Engineer: The target is a sugar O-acyltransferase of the sialic acid O-acetyltransferase NeuD family, from Flavobacteriaceae, possibly just one domain of it.

Target sequence: MLIIGAKGYAKELLEVVLESTSENIIFYDDVNKDIPDLLYGKFPVLKNTDSAKKYFEQVDKKFVLGLGNPNIRVKLAEKFIGLGGELVSTISEKSIIGNYGVVIDPGCNISQGVIITNDIKIGKGCLINLNATIGHDCTLGKFVEISPNVNISGNCVIGDYSTLGTNSIILPKINVGEYAIVGAGAVVTKDVPARAVVVGSPAKIIKYIPDEQ

Starting minibinder: SKKTPAEEAKTIRELVRVLLRAVQGKKYNFFNFVMEYYLEYNYGKAAQEKKREVAAAIEGYALELLAKDPTVTKEEAEINMRMIRENLRKFLAQ

Predicted complex (target, then binder):
């Protein structure tokens, strides 16, 4: 199992990967110069794309994303698939997932303490972090970042590439638009337009994220 | 990157733990990959020249590590040493 990234969230993701008792855990980080050769003295860290390509060819094609930012997750998913990797999900055994109508697409990271109820669709590449809750009849788009302790009420739609900040609350029947950012601790009481940044309780739009470049 | 002799020795001892886990899990492809990656990353074009020296260091540190570990019986140490020697021999034969 190749974990992309060796800092921050990647170290938390390691704990979920270790639940499966995988003995071939290895990291990738070519950005941070002060990463040790072995993380925690136990896990080798690959530092170039040629080594990742060889790993996929010789050992295991499976990789997981150890970064939270949706735009970076998309780019890294495409990059490592192009190197011959296969993006897979990591679902903690300490999460609670409903038995009816739940569909989780490939490449999702579902952390410890997450509660996913019923009739829920989760798009490709989502990160659902520690202790987050997702109410009935929700749809999450692709590459959504749900930060720790977020509460999503029933009948919500969370758009592609959006970010819900730590400890935010989404009230029932809310649509959060694509690329939107919900600030940490925000209480969302109304729909959030695409690319809007909202903060506070009740959440208010403070700016819009411009289109690319 | 340039390591001091002490830093290199520390890295090799850490690598020994990774390689011992790989042989215990019968993960030869992972063992072989980690050996090649370490050699290429640290020695570049000299990796083939260093191959036997590094394998000898790995074996020596594995023996030392297993002998000093109070949680490992003599029989377990012998089994682990046989497994790591076999995988090092296969690696060197490539």
């Amino acid at each position: 199992m190749l974990i992309i990234g060796a800092k921050g969230y990647a170290k938390e993701l390691l704990e979920v990967v270790l639940e499966s008792t995988s003995e071939n855990i290895i990291f990738y980080d070519d950005v941070n110069k002060d990463i040790p050769d072995l993380l925690y003295g136990k896990f080798p860290v690959l530092k170039n794309t040629d080594s990742a390509k060889k790993y996929f060819e010789q050992v295991d094609k499976k990789f997981v994303l150890g970064l939270g930012n949706p735009n970076i997750r998309v780019k890294l998913a495409e990059k490592f698939i192009g190197l011959g990797g296969e993006l897979v999900s990591t679902i903690s055994e300490k999460s609670i997932i409903g038995n009816y109508g739940v569909v989780i697409d490939p490449g999702c990271n579902i952390s410890q303490g997450v509660i996913i109820t019923n009739d829920i669709k989760i798009g490709k590449g989502c990160l659902i972090n520690l202790n987050a809750t997702i109410g009935h009849d929700c749809t999450l788009g692709k590459f959504v970042e749900i930060s720790p302790n977020v509460n999503i009420s029933g009948n919500c739609v969370i758009g592609d590439y959006s970010t819900l900040g730590t400890n935010s609350i989404i009230l029932p029947k809310i649509n959060v638009g694509e690329y939107a950012i919900v600030g940490a601790g925000a209480v969302v009481t109304k729909d959030v337009p695409a690319r809007a940044v909202v903060v506070g309780s009740p959440a208010k739009i403070i700016k819009y994220i411009p289109d690319e470049q | 990157s340039k390591k001091t002799p002490a830093e290199e020795a520390k890295t090799i001892r850490e690598l020994v733990r990774v390689l011992l886990r790989a042989v215990q899990g019968k993960k030869y492809n992972f063992f072989n990959f980690v050996m090649e990656y370490y050699l290429e990353y640290n020695y570049g074009k000299a990796a083939q020249e260093k191959k036997r020296e590094v394998a000898a260091a790995i074996e020596g540190y594995a023996l030392e590590l297993l002998a000093k570990d109070p949680t490992v019986t003599k029989e377990e140490a012998e089994i682990n040493m046989r497994m790591i020697r076999e995988n090092l021999r296969k690696f060197l034969a490539q």

Analyst: Every structure and every effect on binding here comes from computation, not experiment.

Engineer: Can you help me understand how the binder edit V34A affects recognition of the target?

Analyst: Predicted recognition suffers badly. V34, in the binder's second helix, rests against target P44, and with alanine the complex can no longer be modelled with confidence. Alanine is probably too short to fill that nonpolar contact. The starting design remains the reference, our best so far.

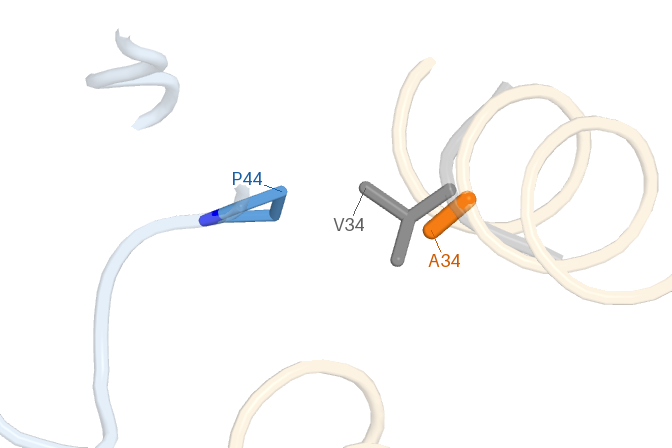
V34A beside target P44, with the old side chain in gray, the new one in orange and target residues in blue. Throughout, dashed lines are the polar contacts of just the one model drawn; a bond that most other predictions lack is treated as absent in the text.

Engineer: Following E40W/Y41W, how does the binder compare with the reference?

Analyst: It is predicted to bind comparably, so neither edit is kept. In the second helix, E40 gives up its salt bridge to target K54, and its replacement finds no lasting partner. W41 lies against target K47 as the tyrosine did. The salt bridge looks dispensable, though one edit could be masking the other.

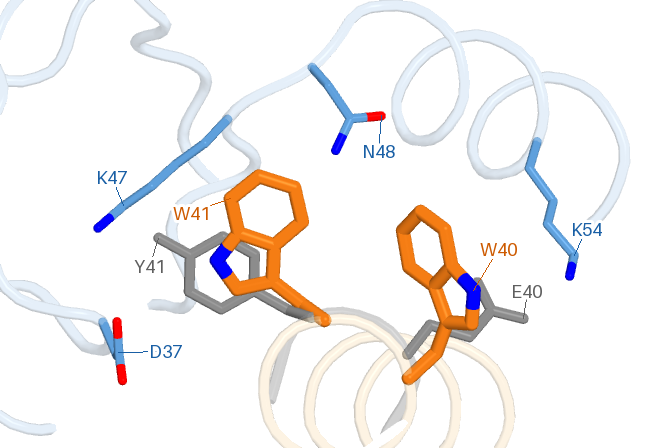
E40W/Y41W with target D37, K47, N48 and K54.

Engineer: Should F33L be avoided?

Analyst: Yes, predicted binding drops sharply. F33, also in the second helix, sits among target I26, L46, K54, Y55 and V59. Leucine retains only K54 and Y55, and the binder's E40 salt bridge goes too. New contacts from binder N29, Y37 and Y41 do not compensate. The smaller side chain seems to underfill this largely hydrophobic pocket.

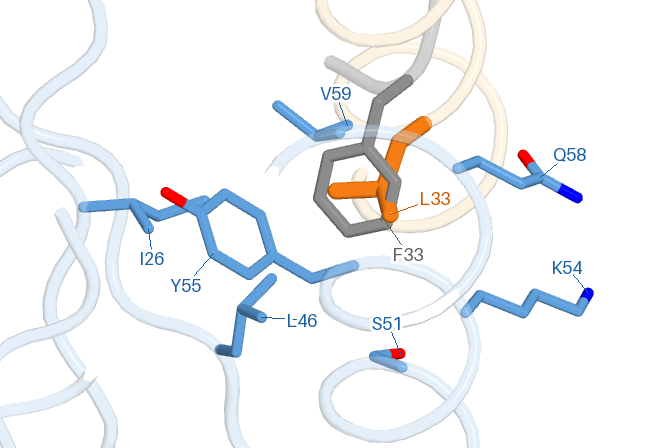
F33L among target I26, L46, S51, K54, Y55, Q58 and V59.

Engineer: What does F33M do to recognition?

Analyst: It is expected to suffer greatly, and no reliable bound arrangement emerges. Methionine is hydrophobic and flexible, but it presumably cannot reproduce the broad, flat surface that phenylalanine offers the pocket.

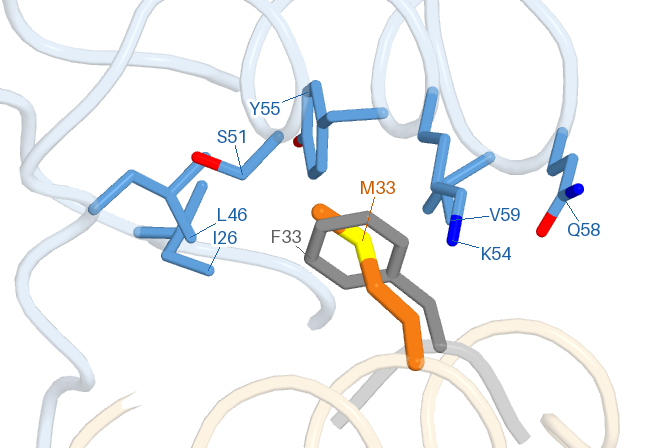
F33M with target I26, L46, S51, K54, Y55, Q58 and V59.

Engineer: How does the N29D variant measure up to the reference?

Analyst: Modelled binding is about the same, and N29 stays. Asparagine and aspartate alike only graze target Q58 and V59 from the second helix. With so little contact and no charged partner, the added negative charge apparently matters little.

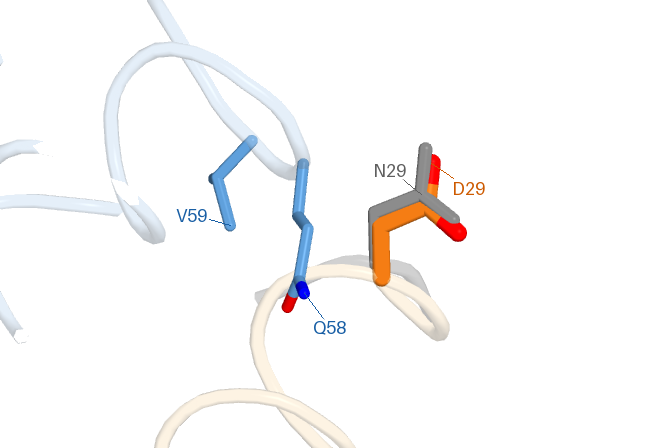
N29D near target Q58 and V59.

Engineer: Is F33Q an edit to avoid?

Analyst: Yes, the predicted loss is large, and the binder's placement becomes uncertain. Glutamine removes the ring and offers a polar amide to target I26, L46 and V59, which cannot satisfy it with side-chain hydrogen bonds. Since hydrophobic replacements also fare badly, polarity is unlikely to be the whole explanation.

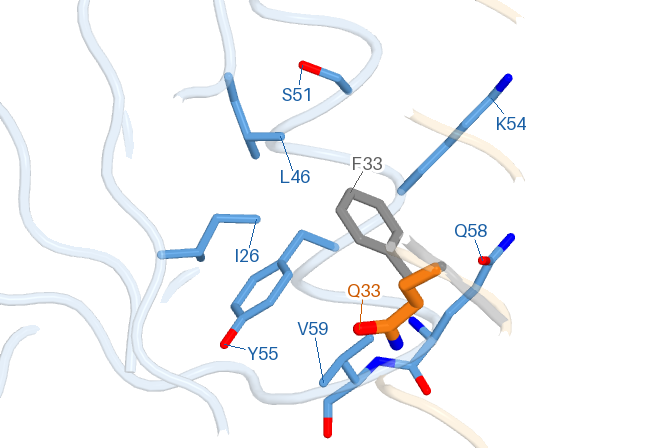
F33Q, with the variant laid onto the earlier design's pose, among target I26, L46, S51, K54, Y55, Q58 and V59.

Engineer: How is recognition affected by K3A?

Analyst: It suffers in the prediction. K3, in the loop at the binder's N-terminus, forms a salt bridge with target D37. Alanine has no stable contact, and binder T11 loses touch with D37 as well. The charge pair may help hold this end of the binder against the target.

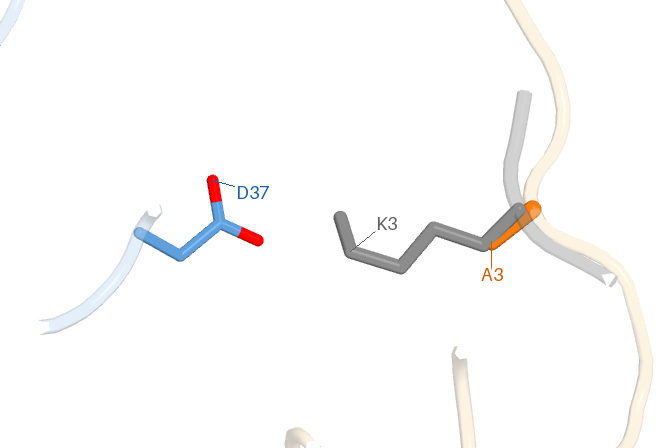
K3A near target D37.

Engineer: After F33I, where does the binder stand against the reference?

Analyst: It is predicted to bind far worse, with no trustworthy placement on the target. Isoleucine branches close to the backbone and lacks the ring's reach. Taken with leucine, methionine and glutamine, it suggests that the pocket needs phenylalanine's size and shape. F33 stays.

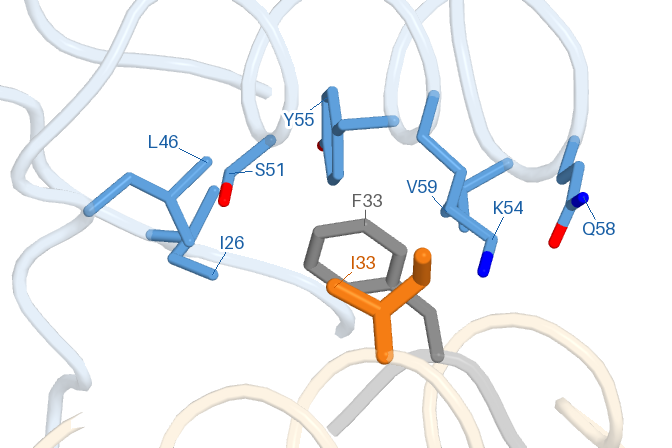
F33I with target I26, L46, S51, K54, Y55, Q58 and V59.

Engineer: Should I steer clear of V16T/K27Q?

Analyst: No, the pair boosts predicted binding, and this variant becomes the reference. In the loop before the second helix, K27 only brushes target E23, whereas Q27 hydrogen-bonds to E23 and N24 and nestles against N24. An amide can both donate and accept hydrogen bonds, which suits that polar target loop. Position 16, in the first helix, has no persistent target contact either way. Q27 is the likelier contributor, but neither edit is tested alone.

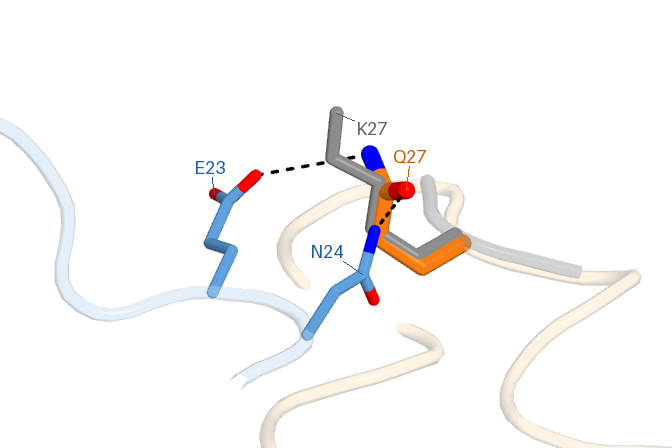
K27Q beside target E23 and N24.

Engineer: What is the effect of T11E/I12Q on recognition?

Analyst: Computed recognition deteriorates sharply, so both edits are dropped. T11, in the first helix, touches target D37, and glutamate puts a negative charge next to that aspartate. Binder R21 also ends up near target K42, another pairing of like charges. Repulsion is a plausible cause. Position 12 stays clear of the target, but swapping its isoleucine for glutamine could disturb the binder's own packing.

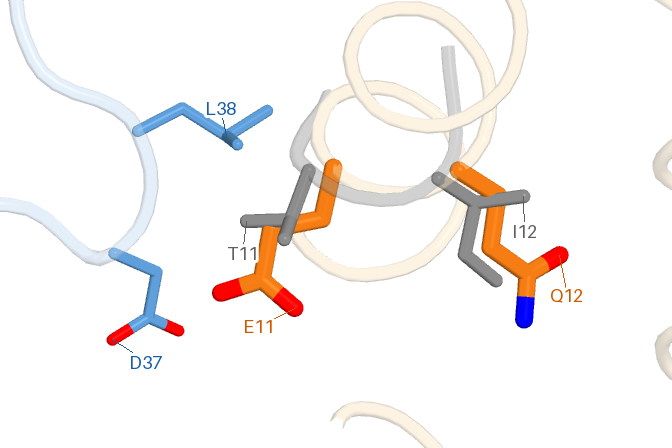
T11E/I12Q with target D37 and L38.

Engineer: With K45N, how does binding compare with the reference?

Analyst: It is predicted to be better, so this becomes the reference, carrying V16T/K27Q with it. Neither lysine nor asparagine at this binder loop position makes a sustained target contact. Elsewhere, binder N29 now meets target V59 and binder Y38 meets target D37, while binder F30 leaves target I26 and the E40 salt bridge to target K54 disappears. The effect may be indirect; the contacts do not clearly explain it.

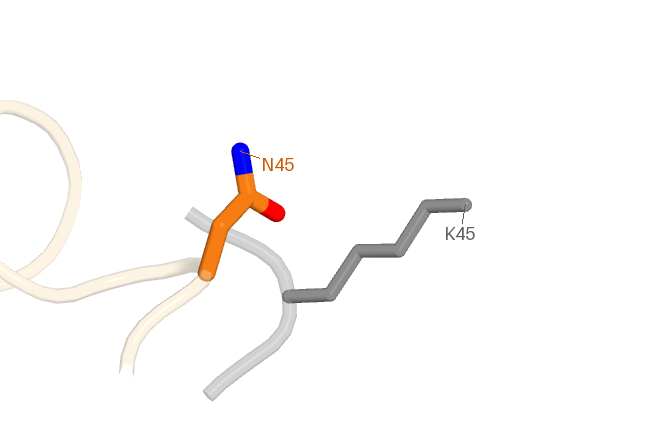
K45N, with no target residue close enough to be drawn.

Engineer: Would you avoid Y41Q?

Analyst: Not necessarily; it is predicted to be neutral, though it is not carried forward. The tyrosine lies against target K47, while glutamine merely skims target N48. As tryptophan also appears in a neutral variant, this position late in the second helix seems fairly tolerant.

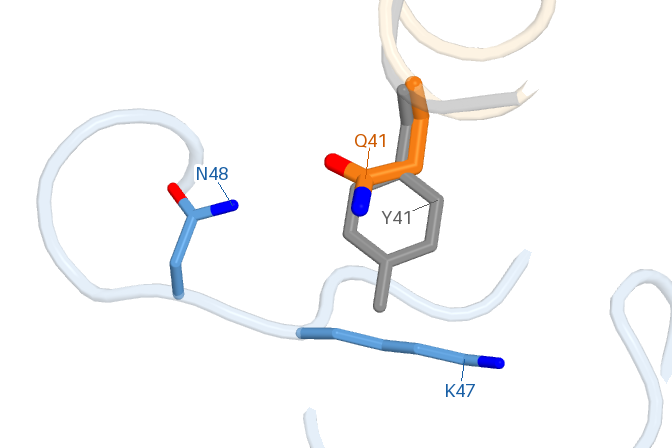
Y41Q near target K47 and N48.

Engineer: How does F33L/Y37K change recognition?

Analyst: The prediction is poorer recognition, and the reference stands. L33 keeps target K54, Y55 and V59 but loses I26, L46 and S51. Y37, one helical turn along, hydrogen-bonds to the backbone of target V45 and K47 and leans on L46 and S51. Lysine retains only S51 and brings its positive charge close to target K54. Binder N29 and F30 also shift their contacts. F33L alone was already unfavorable in the starting design, so the share due to Y37K is unknown.

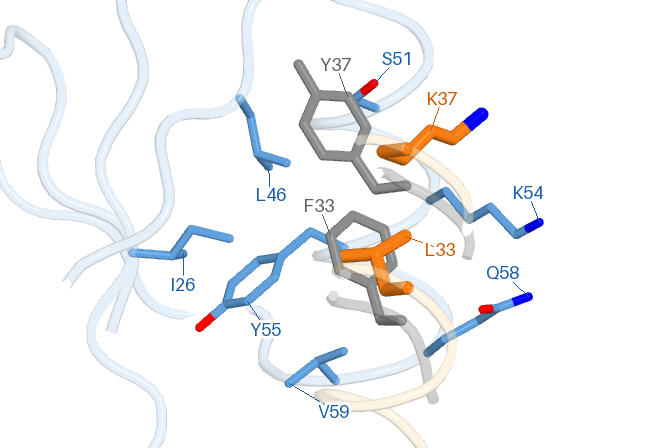
F33L/Y37K among target I26, L46, S51, K54, Y55, Q58 and V59.

Engineer: Following Y38R/Y41D, how does the binder fare against the reference?

Analyst: It is expected to bind worse, so neither edit is kept. In the second helix, R38 preserves the tyrosine's contact with target D37 and adds a salt bridge, and binder N42 gains a hydrogen bond to the same aspartate. D41 loses touch with target K47, but Y41Q gave up that contact at no evident cost. Aspartate's charge or its poor fit to helices might matter, as might losing the Y38 ring. The contacts do not settle it.

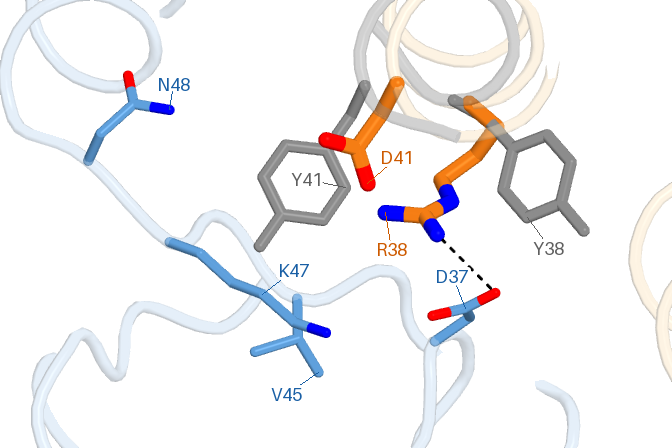
Y38R/Y41D with target D37, V45, K47 and N48.

Engineer: Should F30N/E36A be avoided?

Analyst: Yes, predicted binding falls steeply. F30, early in the second helix, spreads across target N24, I25, P44, Y55 and V59. The small, polar asparagine reaches only N24, and binder N29 loses target V59. Position 36 has no steady partner on the target before or after. Lost hydrophobic coverage at position 30 is the likelier cause, though the edits are not separated.

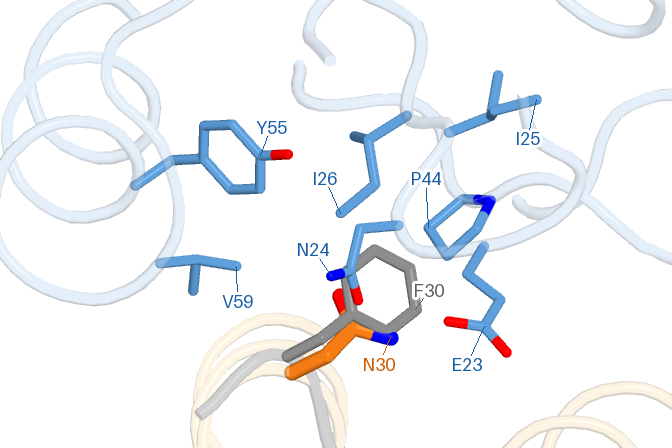
F30N with target E23, N24, I25, I26, P44, Y55 and V59.

Engineer: Which design comes out best overall?

Analyst: The starting binder with V16T/K27Q/K45N. It is predicted to bind better than the start, and its interface is modelled with confidence.

Final sequence: SKKTPAEEAKTIRELTRVLLRAVQGKQYNFFNFVMEYYLEYNYGNAAQEKKREVAAAIEGYALELLAKDPTVTKEEAEINMRMIRENLRKFLAQ

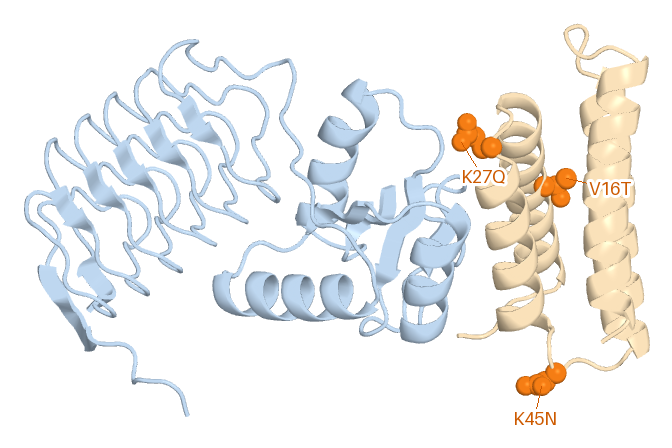
The whole final complex, with the target in pale blue, the binder in pale orange and side chains that differ from the start as orange spheres.

Engineer: What does this target want from a binder?

Analyst: The predictions favor a hydrophobic, largely aromatic face on the binder's second helix. The clearest needs are F33 in the pocket around target I26, L46, Y55 and V59, and V34 against target P44. Paired edits also support keeping the broad ring of F30 and, less certainly, Y37 with its hydrogen bonds to the target backbone.

Around that core, they favor a positive K3 facing target D37, Q27 beside target E23 and N24 (introduced together with T16), and N45 away from the interface. Binder positions 29, 40 and 41 tolerate some change.

They disfavor shrinking V34, giving up the ring at 33 and probably at 30, and possibly placing like charges beside target D37 or K54. An extra salt bridge does not guarantee better predicted binding.